User: The target is a bacterial UPF0033 domain-containing protein.

Target sequence: MKADKVVDAKGLACPMPIVRTKKAMDSVASGEVVEIHVTDKGALADFPAWANAGGHTILEQSEDAGVFKFYIKKA

Starting antibody Fv, numbered sequentially along each chain: VH: EVQLVQSGAEVKKPGSSVKVSCKASGYTFIKYNLSWVRQAPGQGLEWMGVIYPSEDATNYAQKFQGRVTITADESTSTAYMELSSLRSEDTAVYYCARIPKENLLVLEYWGQGTLVTVSS VL: NFMLTQPHSVSESPGKTVTISCTRSSGSIGSRGWQWYQQRPGSAPTTVIYENSKRPSGVPDRFSGSIDSSSNSASLTISGLKTEDEADYYCQSDDYAIIAFVFGGGTKLTVL

Predicted structure:
Amino acid sequence: MKADKVVDAKGLACPMPIVRTKKAMDSVASGEVVEIHVTDKGALADFPAWANAGGHTILEQSEDAGVFKFYIKKA
Amino acid sequence: EVQLVQSGAEVKKPGSSVKVSCKASGYTFIKYNLSWVRQAPGQGLEWMGVIYPSEDATNYAQKFQGRVTITADESTSTAYMELSSLRSEDTAVYYCARIPKENLLVLEYWGQGTLVTVSS
Amino acid sequence: NFMLTQPHSVSESPGKTVTISCTRSSGSIGSRGWQWYQQRPGSAPTTVIYENSKRPSGVPDRFSGSIDSSSNSASLTISGLKTEDEADYYCQSDDYAIIAFVFGGGTKLTVL
């Protein structure tokens, strides 16, 4: 999947991955996609909750070698 | 010694704005996050927002979204909170507080507070 | 959105033990959860408990914190009460979904 912006949040603890993602959302338009890379396992609960609260849509979620990836479409 | 020293008390009219400063010393300013909390007379603590200086990012409580702006000036190690469209219910003591690096959920050092009185 | 509920006031005699409760109305806090702040009259708050049960340096060990996951609550316990413990006490937890700090309404502790 293609993303309009990539957020590197590997090695960051809660809530910093979401803080970086929220800032990245300010730089993209509605309907555009942000790809997030994170290693904090709390992100597996945090990102769905944050996206739902903000009206964003998680299009894809995966894990490879301890890195979690989220593709989130801005509302 | 970590210190957060806030600007002095202010008296404001409804509809105006106030900008409270919080000067940090005793630590590397950009490495720590700062929150703003207020307390109306006889009431509890109310979180307003946070600034993440190293990320150039802010997050505000929904109640204050659109009226509050939190900024920081690294060159002076000073954070600012500006609240616009003031009403009488905005009369409160405003605190800045530092968030530790190891626990991003705690307010560990507090400024002395700044009384803002909103009256006609 | 959730609320943190504390008793409005508690009182107890010097030398005794008091427990102040804090109940979260919805959602679970888990291991990340609970802070307690002390505010003496006319002063800024100070932290007495963080991460459920940890004490900052300088906070006496007669202050302790605990959680009860089954009731979605936290407790601050102060043993060996002293008159200087008379203060307002606030619990605090976080709402990660909106990156917000949430305070309880506060409990006034009177030491009689």

Expert: Every structure and outcome here is predicted; none comes from measurement.

User: The first step is heavy E55D + light Y96D. Heavy Glu55 in CDR-H2 lies against target Met16 and Arg20, forming a salt bridge with the latter; light Tyr96 in CDR-L3 touches target Cys14 and Asp46. Does the pair improve recognition?

Expert: No, predicted recognition worsens sharply, and the start remains the running best. No reliable pose emerges, so contacts cannot explain the result. Shortening one side chain and swapping an aromatic ring for an acid near target Asp46 could each contribute.

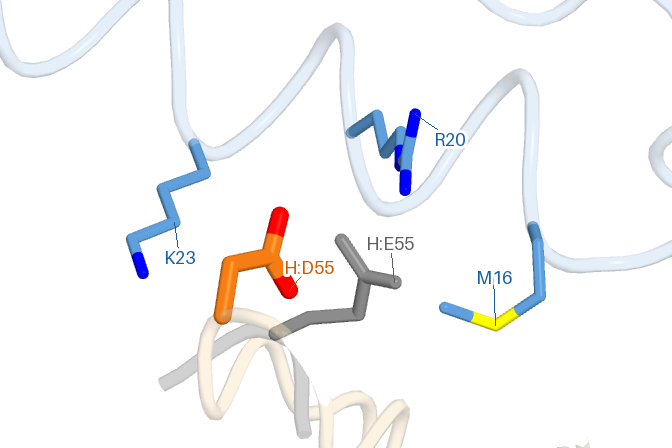
Heavy E55D with target Met16, Arg20 and Lys23, showing the old side chain in gray, the new in orange and target residues in blue. Dashes in these pictures mark polar contacts in a single prediction; a bond that most other predictions lack is treated as absent in the text.

User: Heavy E55K + N59Q reverses the charge facing target Arg20 and lengthens heavy Asn59, which grazes target Lys22. Is it predicted to improve on the running best?

Expert: No, it is a large step backward. The binding pose is uncertain, but lysine would plausibly turn attraction to target Arg20 into repulsion.

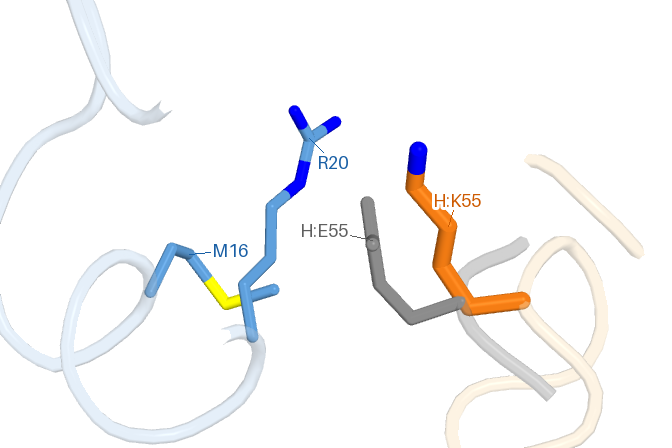
Heavy E55K, overlaid on the earlier design's pose, with target Met16 and Arg20.

User: Light Tyr96 touches target Cys14 and Asp46, and light Ile99 rests on target Pro15 and Ile18. Does light Y96I + I99L cost any binding?

Expert: No, it gains greatly in predicted binding and becomes the running best. Light Ile96 meets target Pro15, Ile18 and Asp46, light Leu99 keeps target Ile18, and heavy Glu55 picks up target Val19. The aliphatic pair may fit this nonpolar patch better, though neither substitution can be credited alone.

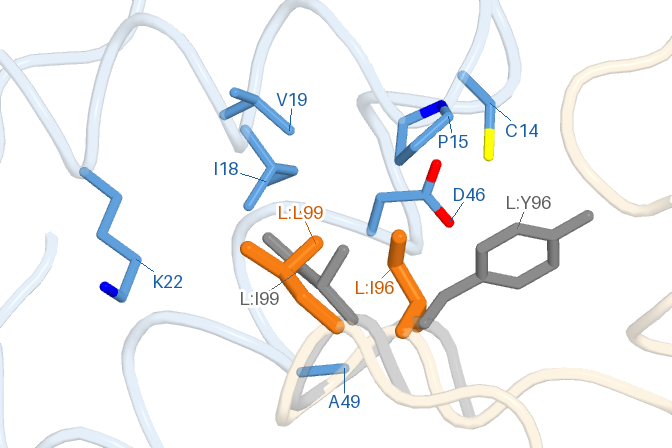
Light Y96I + I99L with target Cys14, Pro15, Ile18 and Asp46 among the surrounding residues.

User: Heavy Leu104 in CDR-H3 covers target Cys14, Pro15 and Met16, while light Arg32 in CDR-L1 forms a salt bridge with target Asp46. Does heavy L104I + light R32I improve recognition?

Expert: No, modelled recognition is far worse. Heavy Ile104 retains only target Pro15, and light Ile32 makes no lasting contact. Branching nearer the backbone may spoil the fit to the target loop, compounding the lost charge pair.

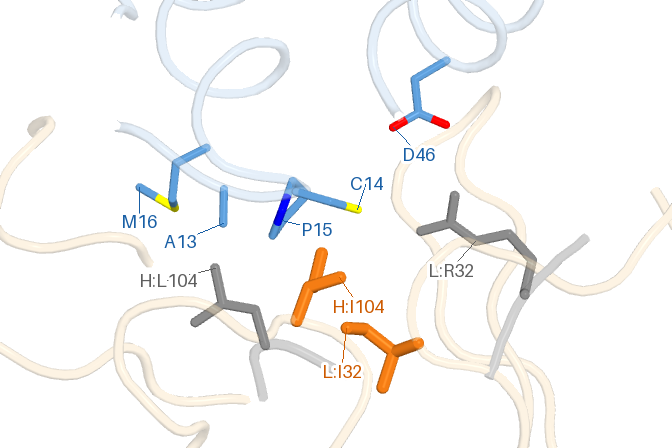
Heavy L104I + light R32I with target Ala13, Cys14, Pro15, Met16 and Asp46.

User: Heavy Tyr52 and Glu55 in CDR-H2 both touch target Met16 and Val19, and the glutamate pairs with target Arg20. Is heavy Y52L + E55Y predicted to be an improvement?

Expert: No, it is a major setback, with no dependable pose to inspect. Tyrosine cannot replace the glutamate's charge, and leucine may cover less surface than the ring it replaces.

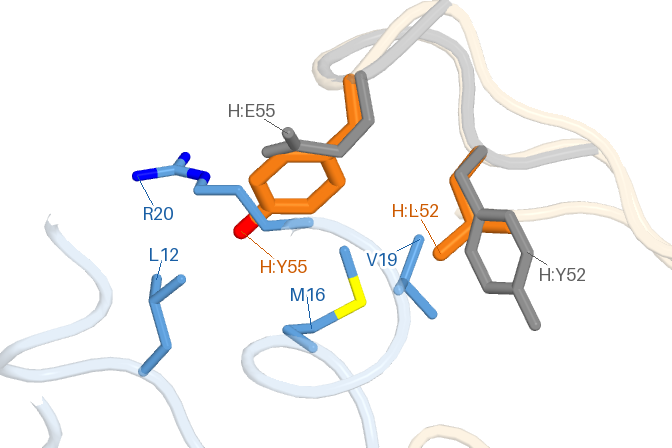
Heavy Y52L + E55Y, overlaid on the earlier design's pose, with target Leu12, Met16, Val19 and Arg20.

User: Heavy L104F + light L99V enlarges the leucine over target Cys14, Pro15 and Met16 and shrinks the one on target Ile18. Does it cost binding?

Expert: Yes, much predicted binding is lost. Heavy Phe104 only brushes target Cys14, and light Val99 scarcely reaches target Pro15, Ile18 and Trp50, although heavy Leu105 gains target Pro15. The ring may be too bulky to settle in, and valine too short.

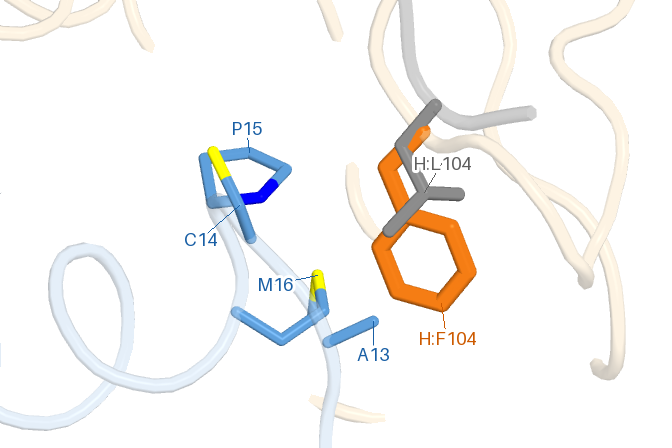
Heavy L104F with target Ala13, Cys14, Pro15 and Met16.

User: Heavy L104W + light L99W replaces the same leucines, on the target's Cys14 to Met16 stretch and Ile18. Does recognition improve?

Expert: No, computed recognition falls steeply. Heavy Trp104 touches target Cys14 and Pro15 but misses Met16, while light Trp99 covers target Pro15 and Ile18. Heavy Asn59 gains a hydrogen bond to target Lys22, but light Ile96 loses target Pro15, suggesting that the large rings disturb neighboring packing.

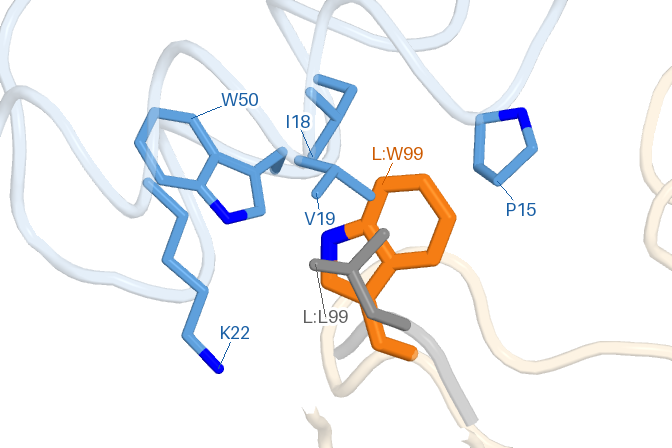
Light L99W with target Pro15, Ile18, Val19, Lys22 and Trp50.

User: Light Ile96 contacts target Pro15, Ile18 and Asp46, and light Ala97 sits against target Ala49 on a helix. Is light I96M + A97V predicted to beat the running best?

Expert: No, it falls far behind. Light Met96 trades target Ile18 for Cys14, and light Val97 meets target Ala53 instead of Ala49. A flexible methionine, a bulkier valine, or both may unsettle a close fit.

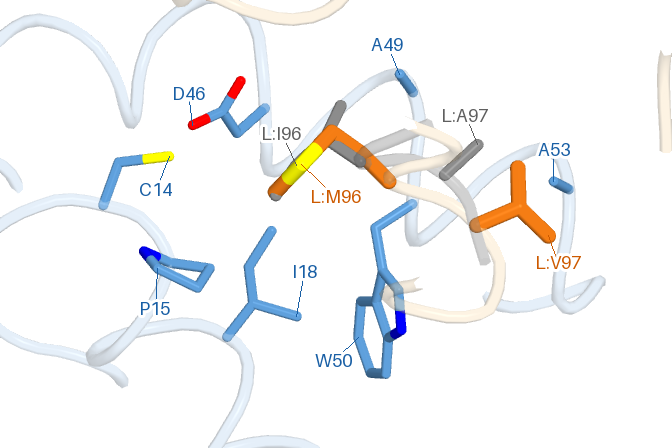
Light I96M + A97V with target residues including Cys14, Ile18, Ala49 and Ala53.

User: Heavy Asn33 in CDR-H1 skims target Met16, and light Ile96 spans target Pro15, Ile18 and Asp46. Does heavy N33D + light I96V cost anything?

Expert: Yes, the expected loss of binding is large. Heavy Asp33 still skims target Met16, while light Val96 keeps only target Asp46. Valine seems too short for the nonpolar patch, and the new charge beside methionine may also hurt.

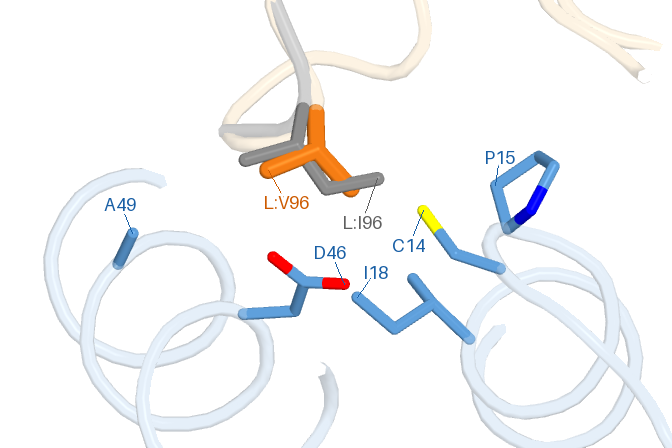
Light I96V with target Cys14, Pro15, Ile18, Asp46 and Ala49.

User: Heavy Thr58 in CDR-H2 lightly touches target Lys22, and light Ala97 rests on target Ala49. Does heavy T58E + light A97W improve recognition?

Expert: No, predicted recognition is much poorer. Heavy Glu58 finds no stable partner, and light Trp97 lies on target Trp50, Ala53 and Gly54 instead of Ala49. As with valine, extra bulk may prevent a close approach to this helix.

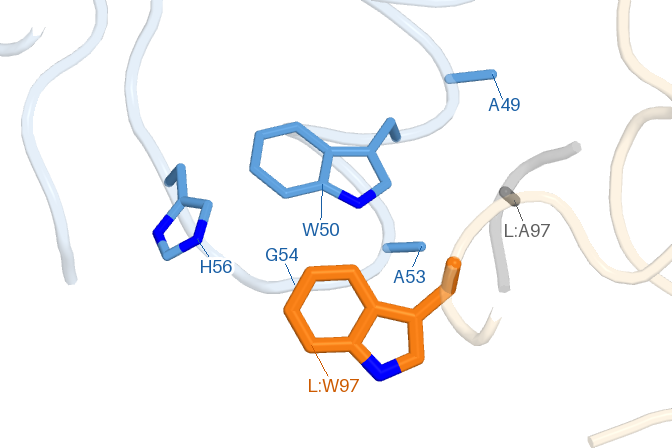
Light A97W with target Ala49, Trp50, Ala53, Gly54 and His56.

User: Heavy Asn33 grazes target Met16, and heavy Ala57 in CDR-H2 just reaches target Val19 and Lys23. Is heavy N33H + A57W a predicted improvement?

Expert: No, it is far worse. Heavy His33 stays marginal, while heavy Trp57 presses on target Val19, Lys22 and Lys23. Heavy Glu55 gains a salt bridge to target Lys23, heavy Leu105 reaches target Pro15, and light Ser31 meets target Gly42.

However, heavy Glu55 leaves target Val19, light Ile96 leaves target Pro15, and heavy Asp56 loses its backbone hydrogen bond to target Lys23. The new contacts may displace more useful ones.

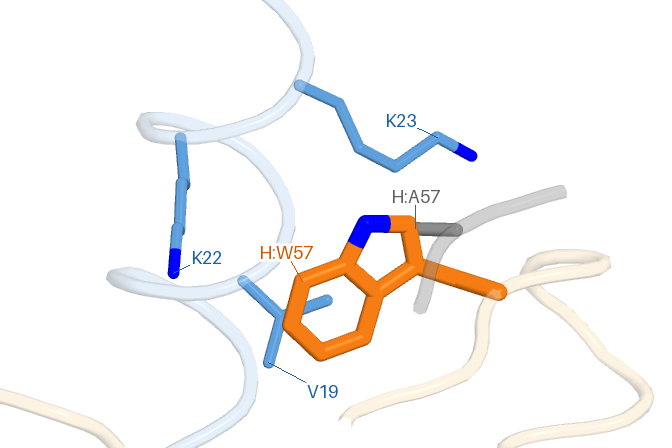
Heavy A57W with target Val19, Lys22 and Lys23.

User: Heavy E55D + light A97V shortens the acid by target Met16, Val19 and Arg20 and enlarges the alanine on target Ala49. Does it cost binding?

Expert: Yes, modelled binding drops sharply. Heavy Asp55 keeps target Met16 and the Arg20 salt bridge, packs against Arg20 instead of Val19, and adds a backbone hydrogen bond to target Lys23. Light Val97 again shifts to target Ala53. That recurring shift makes valine a suspect, but aspartate is not cleared.

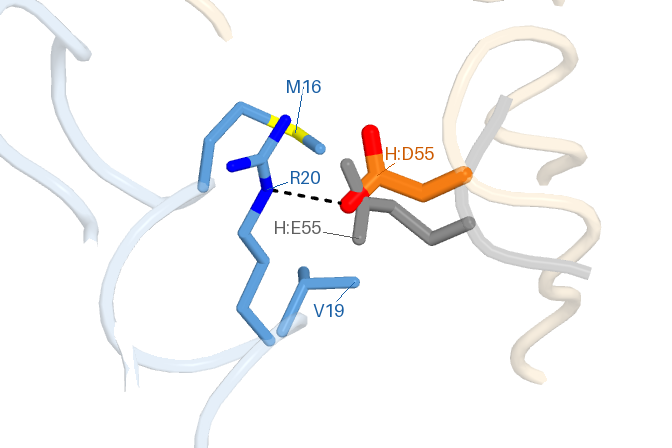
Heavy E55D with target Met16, Val19 and Arg20.

User: Heavy Asn33 brushes target Met16, and heavy Asp56 in CDR-H2 holds target Lys23 through a salt bridge and a backbone hydrogen bond. Does heavy N33D + D56N improve recognition?

Expert: No, computed recognition worsens greatly. Heavy Asn56 keeps the hydrogen bond but loses the salt bridge, heavy Asp33 remains peripheral, and heavy Leu105 gains target Pro15. Removing a paired charge and adding an unpaired one could both be costly.

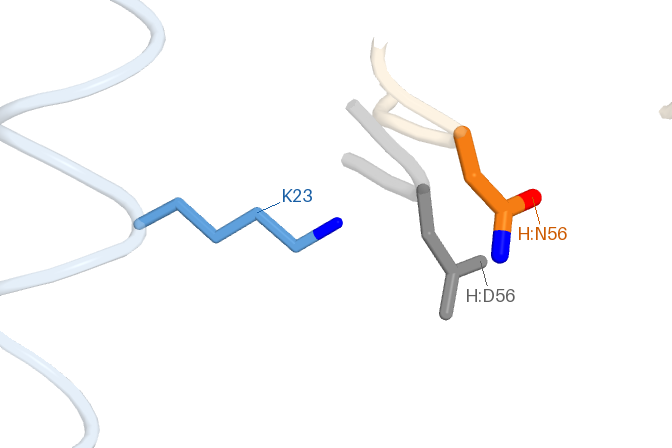
Heavy D56N with target Lys23.

User: Light Asp94 and Ile98 in CDR-L3 make no consistent contact with the target. Is light D94Y + I98F predicted to improve on the running best?

Expert: Yes, it is an improvement and becomes the running best. Light Tyr94 reaches target Pro15, and light Phe98 reaches target Ala53. Heavy Leu105 also settles on target Cys14 and Pro15, while heavy Glu55 loses target Val19. Together, the rings probably widen the nonpolar interface without disrupting its center.

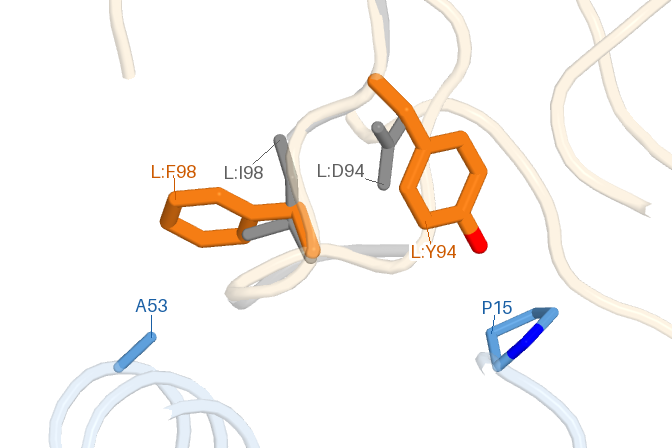
Light D94Y + I98F with target Pro15 and Ala53.

User: Heavy Lys31 in CDR-H1 and heavy Pro100 in CDR-H3 have no regular target partner. Does heavy K31D + P100S cost binding?

Expert: No, predicted binding holds about level, and the running best is unchanged. Neither new residue engages the target, which probably explains the tolerance.

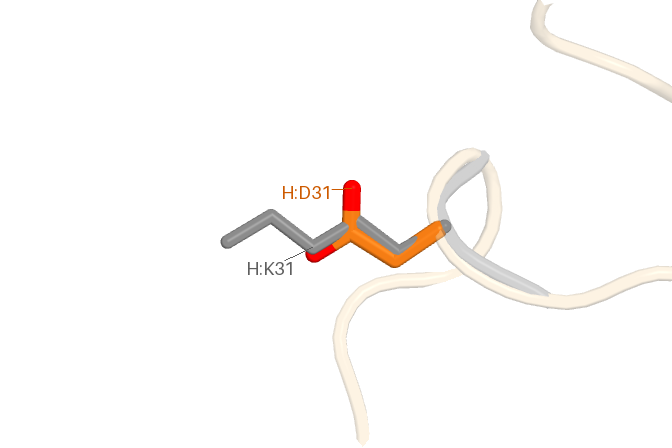
Heavy K31D, with no target residue near enough to draw.

User: Heavy Tyr52 lies on target Met16 and Val19. Heavy Glu55 touches target Met16, pairs with target Arg20 and now makes a backbone hydrogen bond to target Lys23. Does heavy Y52K + E55R improve recognition?

Expert: No, expected recognition is far weaker. Heavy Lys52 has no sustained contact, heavy Arg55 sits near the positive target Lys23, and heavy Asp56 loses both links to that lysine. Repulsion and lost aromatic packing probably loosen CDR-H2 from this basic helix.

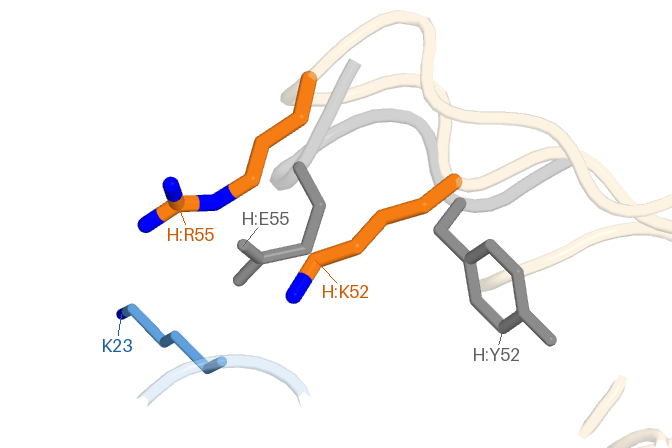
Heavy Y52K + E55R with target Lys23, the old binder overlaid on the new pose.

User: Heavy N33L + D56W replaces the asparagine grazing target Met16 and the aspartate paired with target Lys23. Is it a predicted improvement?

Expert: No, it is a step backward. Heavy Leu33 hardly reaches target Met16, and heavy Trp56 keeps the backbone hydrogen bond without the salt bridge. Heavy Glu55 gains packing against target Arg20, while light Leu99 loses a contact with target Val19. As with asparagine at heavy 56, the missing charge is a plausible cause.

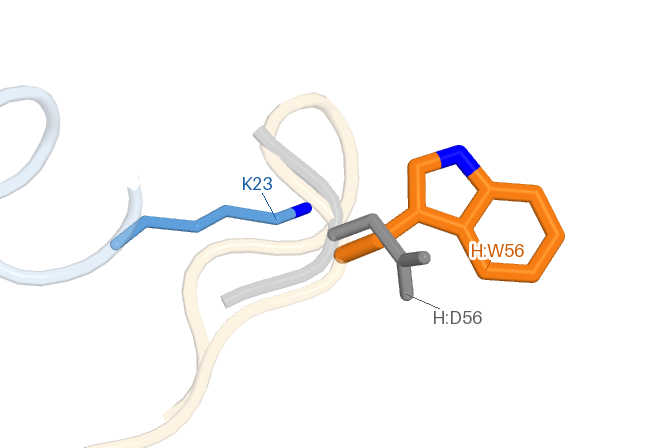
Heavy D56W with target Lys23.

User: Which design is best overall?

Expert: The one carrying light D94Y + Y96I + I98F + I99L. It is predicted to bind far better than the start, with a confidently modelled interface.

Its sequence: VH: EVQLVQSGAEVKKPGSSVKVSCKASGYTFIKYNLSWVRQAPGQGLEWMGVIYPSEDATNYAQKFQGRVTITADESTSTAYMELSSLRSEDTAVYYCARIPKENLLVLEYWGQGTLVTVSS VL: NFMLTQPHSVSESPGKTVTISCTRSSGSIGSRGWQWYQQRPGSAPTTVIYENSKRPSGVPDRFSGSIDSSSNSASLTISGLKTEDEADYYCQSYDIAFLAFVFGGGTKLTVL

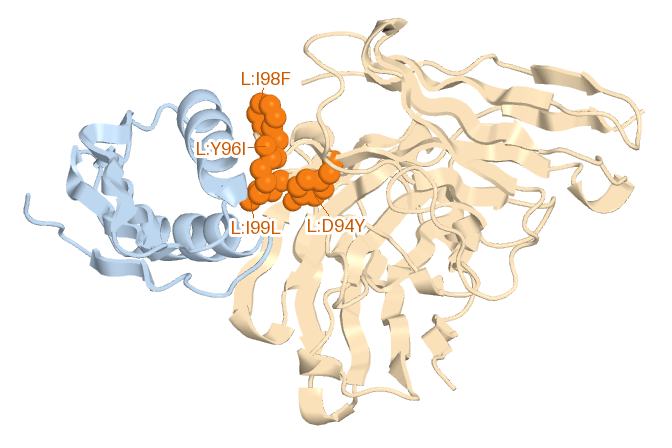
The final complex, with the target pale blue, the binder pale orange and side chains that differ from the start as orange spheres.

User: What does this target want from a binder?

Expert: The predictions favor closely fitted nonpolar packing flanked by complementary charges. Because the substitutions come in pairs, preferences at single positions are inferences.

Over the target patch formed by Cys14, Pro15, Met16, Ile18 and Val19, they favor medium aliphatic side chains: heavy Leu104 and Leu105, and light Ile96 and Leu99. Aromatic rings suit heavy 52, against target Met16 and Val19, and light 94 and 98, against target Pro15 and Ala53. Light 97 appears best kept as small as alanine.

Around that patch, they favor the acidic heavy Glu55 and Asp56 facing target Arg20 and Lys23, and the basic light Arg32 facing target Asp46.

They argue against removing those salt bridges, placing positive charges at heavy 52 or 55, shortening light 96 or 99 to valine, reshaping heavy Leu104, or putting tryptophan at heavy 57, light 97 or light 99. Added bulk appears useful where it reaches more target surface while leaving the central contacts in place.